User: The target is a DNA-deoxyinosine glycosylase from Lentisphaerota, possibly one domain of it: MTYVKSFKPLINENARVLILGSMPGVQSLKLQQYYAHPQNNFWRIMFALFKHPQESDYKRKLAFLQERGIALWDTLESCYRPGSSDSDITNEKANNFQRLFKTYPDIRALFFNGVKSYEAFRKKVGFELTGDRFCLKLPSSSPANNAIPFDEKLRQWSIVLEYLF

The starting design is a 77-residue minibinder: DFIEFQRKLHRAFRSLVKKYNLGKPAIAYVQELSNGVFDDNGKPLPPEKKPSDNPEFQKFIKEAEEIAEKYAKEYLQ

This is the structural model for those sequences.
């Protein structure tokens, strides 16, 4: 296992909300797709928030988010991950959020998909850059987060909708 | 309700930051406080980075933590 690099952001001029992971998982890196692990509930949550039928086509998934003002990125640009687990990460380098917020000034809320995303942002980026944007740590969409049932995750994630309109 | 707790906290913190007018460090403090750890009694664990010893900033911190504790207790009931 070597240094890994995160994806370019999924973002356009419509962006109102930014959803952040820490670093793409192994399956996501293999397929070069956000949240590609079949047991990750991210896409299930996204479509359920809007009461929309599930989509299987990745390009359709991306278009769905962009049309609704939802951007995706990860907190880390690169790191060393000797295993498959985020707990083994060292040499973390954060993405350039100052430039992102300058380019996309209409982003008004940041949602951290899980504790690891939030902690990486807190430590490597800090919240002076965010200004008074709404920032909230949400329960991870990862299947490893078994503490909260899907319906409760969906209920907590529904706050995303408040920042799109 | 978790969402209502976060809504109340966000609104109260926006008002508090405006009241004290202490700039980006105050905003960062309440962002970390609201997303941080609360004990079983609703008491927030303060952010690790110690902010300025400025008396007005310390007054802001005390009030922010009191607000957070109040709403966390209501949520935990």
């Amino acid at each position: 296992m070597t240094y890994v690099k995160s994806f370019k952001p999924l973002i356009n001029e419509n962006a109102r909300v930014l959803i952040l992971g820490s670093m793409p998982g192994v399956q996501s890196l293999k397929l070069q797709q956000y949240y590609a692990h079949p047991q990750n509930n991210f896409w299930r949550i996204m479509f359920a928030l809007f009461k929309h039928p599930q989509e299987s086509d990745y390009k359709r998934k991306l278009a769905f988010l962009q049309e609704r003002g939802i951007a995706l990125w990860d907190t880390l640009e690169s790191c060393y991950r000797p295993g498959s687990s985020d707990s083994d990460i060292t040499n973390e380098k954060a993405n350039n959020f100052q430039r992102l917020f300058k380019t996309y000034p209409d982003i008004r809320a940041l949602f951290f998909n899980g504790v690891k995303s939030y902690e990486a942002f807190r430590k490597k980026v800090g919240f002076e850059l965010t200004g008074d944007r709404f920032c909230l740590k949400l329960p991870s969409s990862s299947p490893a987060n078994n503490a909260i049932p899907f319906d409760e995750k969906l209920r907590q994630w529904s706050i995303v909708l408040e920042y799109l309109f | 309700d978790f969402i209502e707790f976060q809504r109340k906290l966000h609104r109260a913190f926006r008002s508090l930051v405006k009241k004290y007018n202490l700039g980006k460090p105050a905003i960062a403090y309440v962002q970390e406080l609201s997303n941080g750890v609360f004990d079983d009694n609703g008491k927030p664990l303060p952010p690790e980075k110690k902010p300025s010893d400025n008396p007005e900033f310390q007054k802001f911190i005390k009030e922010a933590e009191e607000i957070a504790e109040k709403y966390a207790k209501e949520y935990l009931q």

Where do they meet?

Advisor: The binder's first helix lies against target Phe134, Leu136, Gln156 and Ile159. Its second covers Tyr118, Arg122 and the loop around Phe127, and reaches the backbone of a strand at Cys135 and Lys137. Residues numbered above 77 are always the target's here, and the rest are the binder's. Every structure and binding effect described is computed, not measured.

User: What does Arg7→Ile/Ile27→Val/Gln31→Lys do?

Advisor: This candidate scores above the start and becomes the working design. Lys31 keeps glutamine's contacts with target Phe127 and Cys135 and its hydrogen bonds to the Gly131 and Arg133 backbone, and adds one to Thr130. Ile7 rests against Glu162 where arginine made a salt bridge, and Val27 still touches Gly131. The extra hydrogen bond may help, but the three substitutions share the credit.

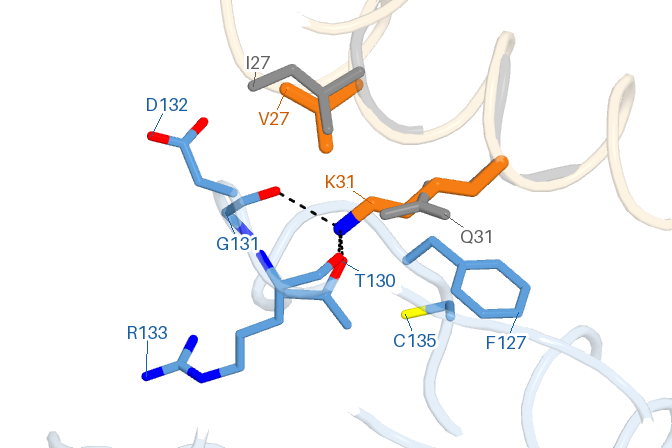
Gln31→Lys and Ile27→Val near target Phe127, Thr130 and Gly131, with old side chains gray, new ones orange and target residues blue. These views use one predicted model apiece and draw its polar contacts as dashes; the text goes by what most predictions agree on, which may be fewer bonds.

User: What about Pro25→Ala/Glu32→Ala/Asn35→Thr?

Advisor: It scores far below the working design, and no reliable pose emerges. Alanine cannot reproduce Glu32's salt bridge to target Arg122. Asn35 hydrogen-bonds to the backbone of Cys135 and Lys137, a job that suits an amide and that the shorter, branched threonine may be unable to do.

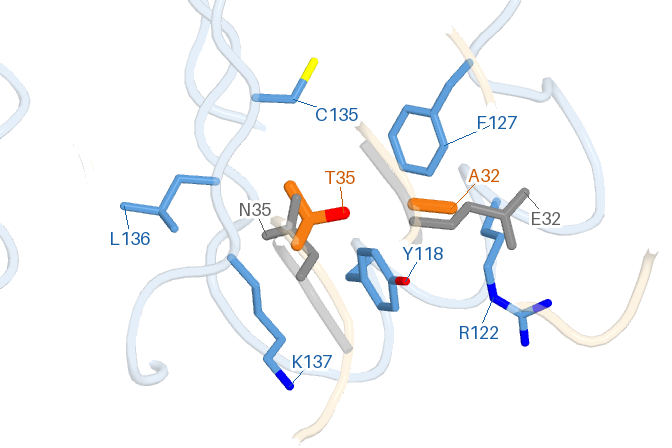
Asn35→Thr and Glu32→Ala beside target Arg122, Cys135 and Lys137.

User: And Pro25→Arg/Ala28→Leu/Lys31→Asp?

Advisor: The modelled interaction gets much weaker, leaving the binder's placement uncertain. Aspartate cannot donate hydrogen bonds to the target loop as Lys31 does, and leucine may be too bulky where Ala28 meets Phe127 and Glu128.

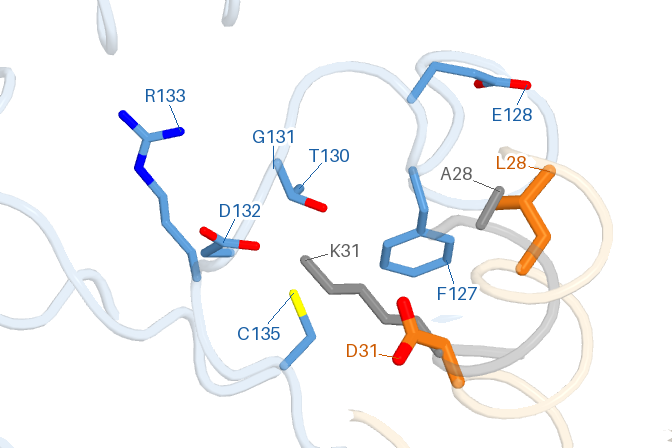
Lys31→Asp and Ala28→Leu with target Phe127, Glu128 and Thr130.

User: How does Ala28→Pro/Glu32→Asp/Glu48→Arg fare?

Advisor: It is expected to be a much weaker binder, which the contacts do not explain. Pro28 retains alanine's partners, Asp32 keeps the salt bridge to target Arg122 while trading Phe127 contact for a hydrogen bond to Tyr118, and residue 48 stays marginal. A proline inside the second helix may strain its backbone.

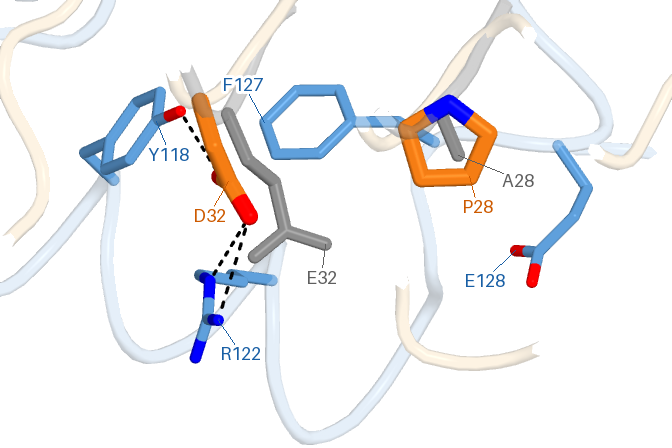
Glu32→Asp and Ala28→Pro against target Tyr118, Arg122 and Phe127.

User: What happens with Lys24→His/Glu32→Trp/Asn35→Trp?

Advisor: The candidate falls far below the working design, with no dependable model of the complex. Two large rings replace the polar side chains that engage target Arg122 and the strand backbone, so crowding and lost hydrogen bonds are both plausible.

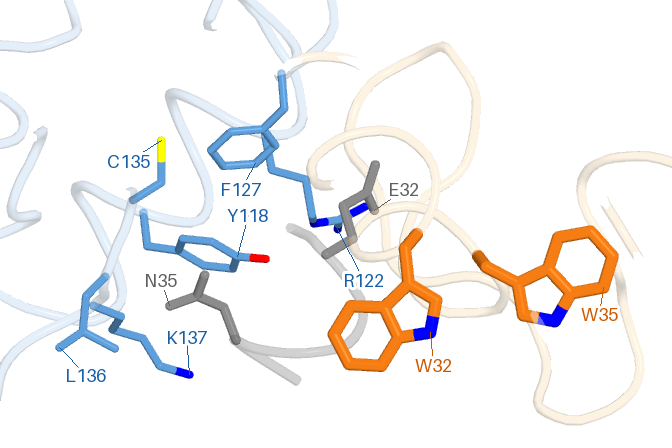
Asn35→Trp and Glu32→Trp, overlaid on the working design's pose, near target Tyr118, Arg122 and Lys137.

User: And His10→Tyr/Asn35→Lys/Glu48→Tyr?

Advisor: Predicted binding is much weaker, and the pose is unresolved. His10 lies against target Phe134, where tyrosine would need more room. Yet Asn35's amide is gone too, so this says little about tyrosine alone.

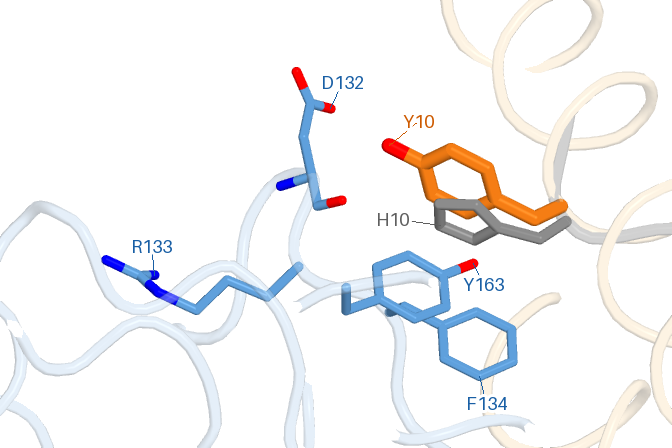
His10→Tyr, superimposed on the working design's pose, beside target Asp132, Phe134 and Tyr163.

User: What comes of Ile3→Leu/Gln6→Asn/Ala28→Leu?

Advisor: It scores far below the working design. Leu3 loses touch with target Ser158 and the shorter Asn6 with Ile159, although binder Phe2 and Ile7 gain contacts. Leu28 still meets Phe127 and Glu128, but binder Glu32 loses its salt bridge. Extra bulk at 28 may disturb how the helix sits, though nothing isolates that effect.

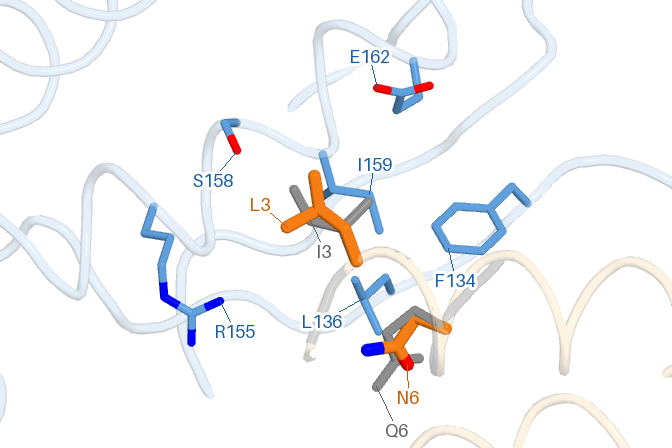
Ile3→Leu and Gln6→Asn near target Leu136, Ser158 and Ile159.

User: How about Lys24→Leu/Pro25→Arg/Asn35→Arg?

Advisor: A much weaker binder is expected, with no trustworthy placement. Arginine is probably too long to copy Asn35's hydrogen bonds to the target strand. Lys24's positive charge beside target Glu128 also disappears, along with Pro25's rigid ring.

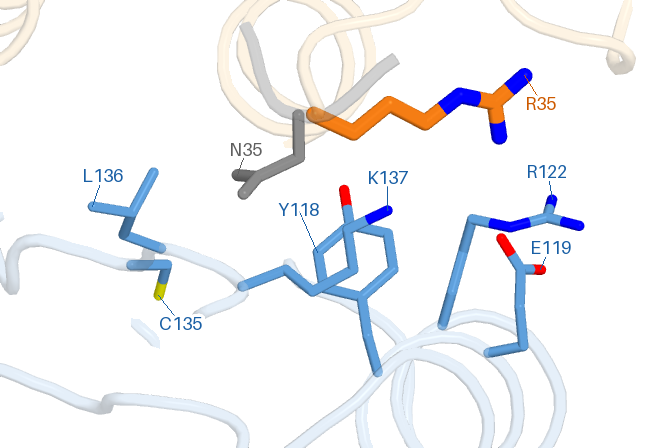
Asn35→Arg among target Tyr118, Cys135 and Lys137.

User: And Arg14→Leu/Lys24→Leu/Pro25→Ile?

Advisor: The modelled interaction becomes far weaker and has no clear geometry. Hydrophobic side chains replace the positive ones facing target Asp132 and Glu128. Pro25 only grazes Glu128, so any cost of replacing it may come from a role in shaping the start of the second helix.

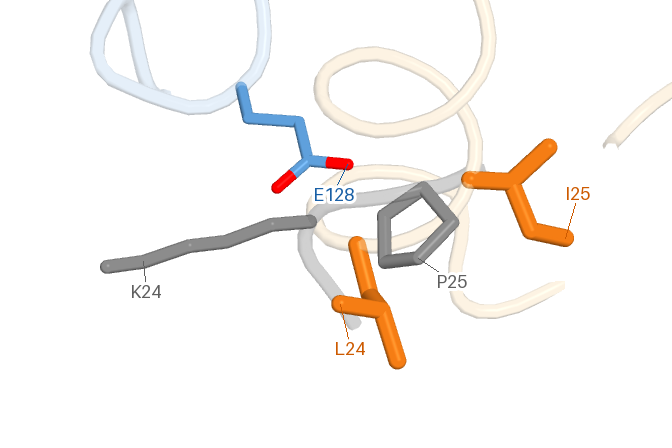
Lys24→Leu and Pro25→Ile, placed on the working design's pose, next to target Glu128.

User: What does Phe2→Asn/Ile3→Ala/Val27→Ser do?

Advisor: This one scores below the working design. Asn2 gives up phenylalanine's packing against target Leu136 and Gln156, and Ala3 keeps Ile159 but loses Ser158. Ser27 adds a hydrogen bond to the Gly131 backbone, apparently too little to offset the lost hydrophobic surface.

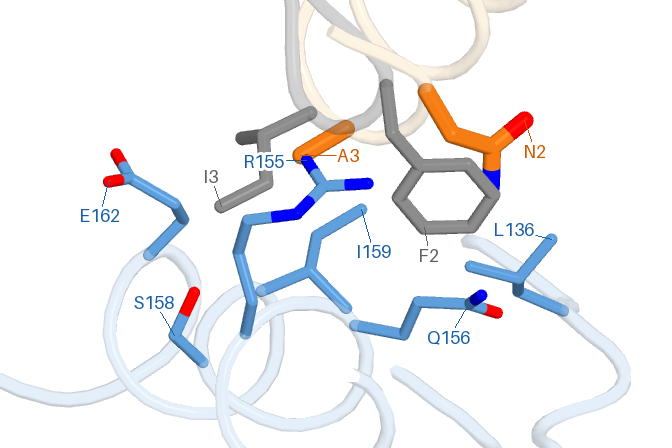
Ile3→Ala and Phe2→Asn by target Leu136, Gln156 and Ile159.

User: What about Phe2→Leu/Lys24→Gln/Glu48→Lys?

Advisor: It scores about level with the working design and is not carried forward. Leu2 keeps target Gln156 but loses Leu136, Gln24 still touches Glu128, and Lys48 has no lasting partner. Binder Lys49 gains a salt bridge to Glu128 while Arg14 and Glu32 lose theirs, suggesting that those charge pairs are dispensable or can be compensated.

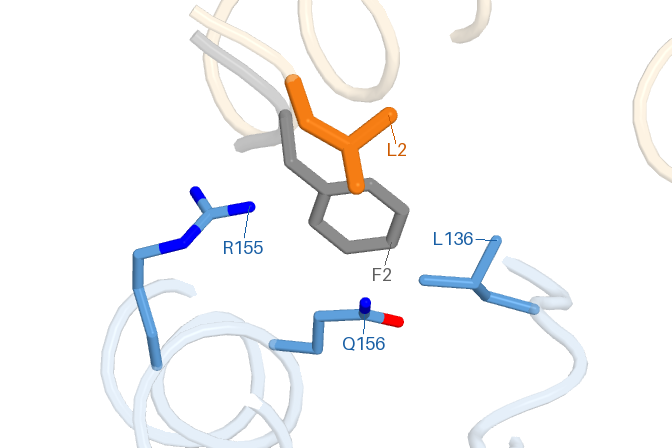
Phe2→Leu with target Leu136, Arg155 and Gln156.

User: And Arg14→Gly/Pro25→Leu/Asn35→Trp?

Advisor: The prediction is for much weaker binding, without a credible pose. Glycine removes the salt bridge to target Asp132 and may loosen the first helix. Pro25 is lost again, and tryptophan is unlikely to fit against the strand as Asn35 does.

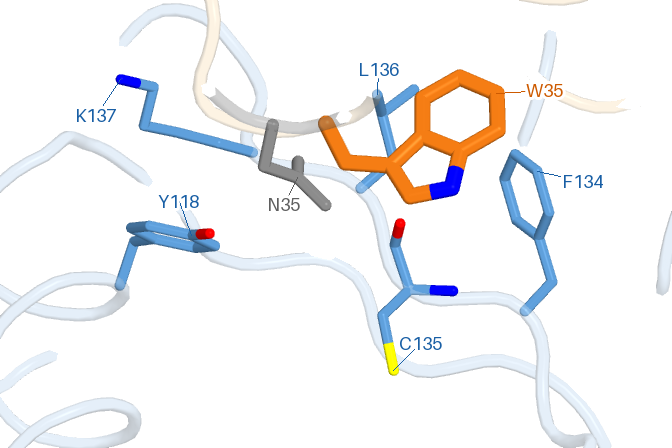
Asn35→Trp beside target Tyr118, Cys135 and Lys137.

User: How does Arg14→Glu/Pro25→Leu/Lys31→Glu fare?

Advisor: It lands far below the working design and cannot be placed with confidence. Besides losing Pro25, it reverses two charges. Glu14 may repel target Asp132, and Glu31 cannot donate hydrogen bonds to the loop's backbone oxygens.

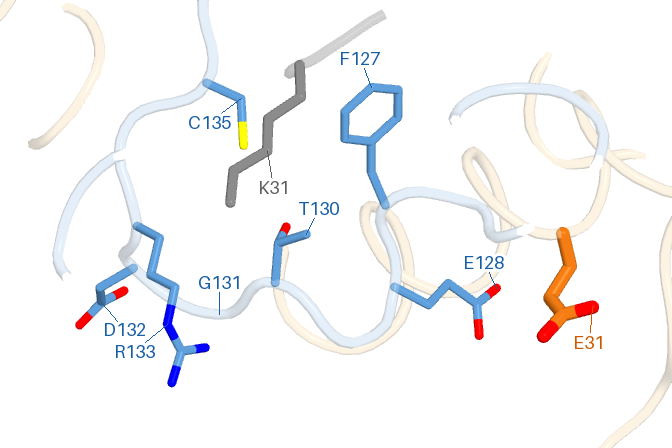
Lys31→Glu, overlaid on the working design's pose, near target Thr130, Gly131 and Arg133.

User: What happens with Gln6→Pro/Lys24→Pro/Lys31→Asn?

Advisor: The modelled interaction gets weaker, and the binder shifts. Asn31 bonds to the target backbone at Arg133 and Cys135 but loses Thr130 and Gly131, while residue 24 moves from Glu128 to Gly131. Pro6 only brushes Leu136 and Gln156, and binder Phe2 loses both, perhaps because proline distorts the first helix.

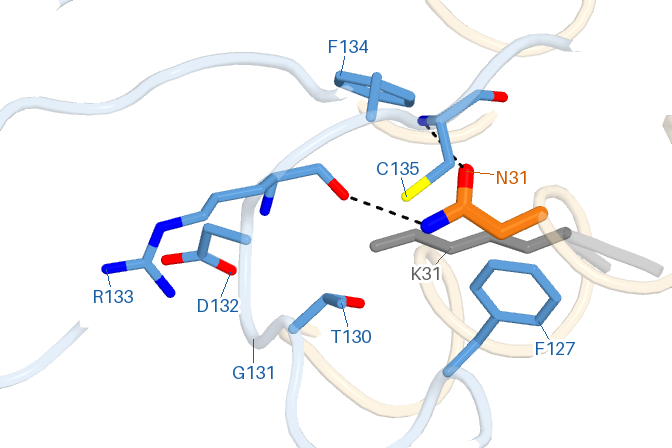
Lys31→Asn among target Phe127, Arg133, Phe134 and Cys135.

User: And Ile3→Val/Lys24→Pro/Lys50→Phe?

Advisor: This candidate is expected to be a stronger binder and becomes the working design. Val3 keeps target Ile159 and trades Ser158 for Glu162, Pro24 touches Glu128 as lysine did, and residue 50 still makes no consistent contact. Binder Pro25 now rests against Glu128, and His10 gains hydrogen bonds to Tyr163 and the Asp132 backbone. The helices may sit better, but no single substitution can be credited.

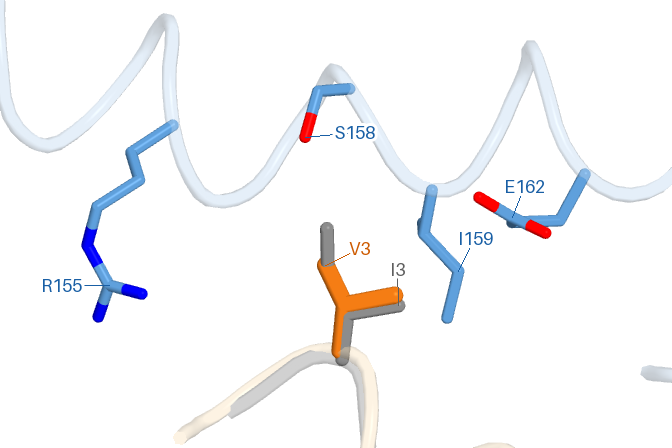
Ile3→Val near target Ser158, Ile159 and Glu162.

User: Which design is best overall?

Advisor: The one carrying Ile3→Val/Arg7→Ile/Lys24→Pro/Ile27→Val/Gln31→Lys/Lys50→Phe, which scores above the start and has a confidently predicted interface: DFVEFQIKLHRAFRSLVKKYNLGPPAVAYVKELSNGVFDDNGKPLPPEKFPSDNPEFQKFIKEAEEIAEKYAKEYLQ

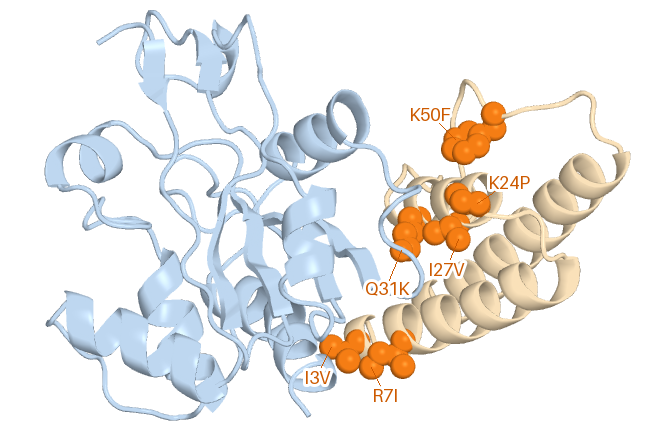
The whole final complex, with the target pale blue, the binder pale orange and side chains that differ from the start as orange spheres.

User: What does this target want from a binder?

Advisor: The predictions favor hydrogen bonds to its exposed backbone, surrounded by compact packing. On the binder's second helix, that means a long donor such as Lys31 for the loop from Thr130 to Arg133, and a short amide, Asn35, for the strand. Small Ala28 fits against Phe127, Glu32 reaches Phe127 and Arg122, Val27 covers Gly131, and prolines at 24 and 25 lie by Glu128.

On the first helix, they favor hydrophobic residues at 2, 3 and 7, Gln6 against Leu136 and Ile159, and His10 packing against Phe134 while bonding to Tyr163 and the Asp132 backbone. Individual salt bridges seem less important.

They disfavor replacing Asn35 or Pro25, acids at 31, leucine or proline at 28, and shortening Gln6. Each of those substitutions comes alongside others, so these cautions are inferences from recurring patterns.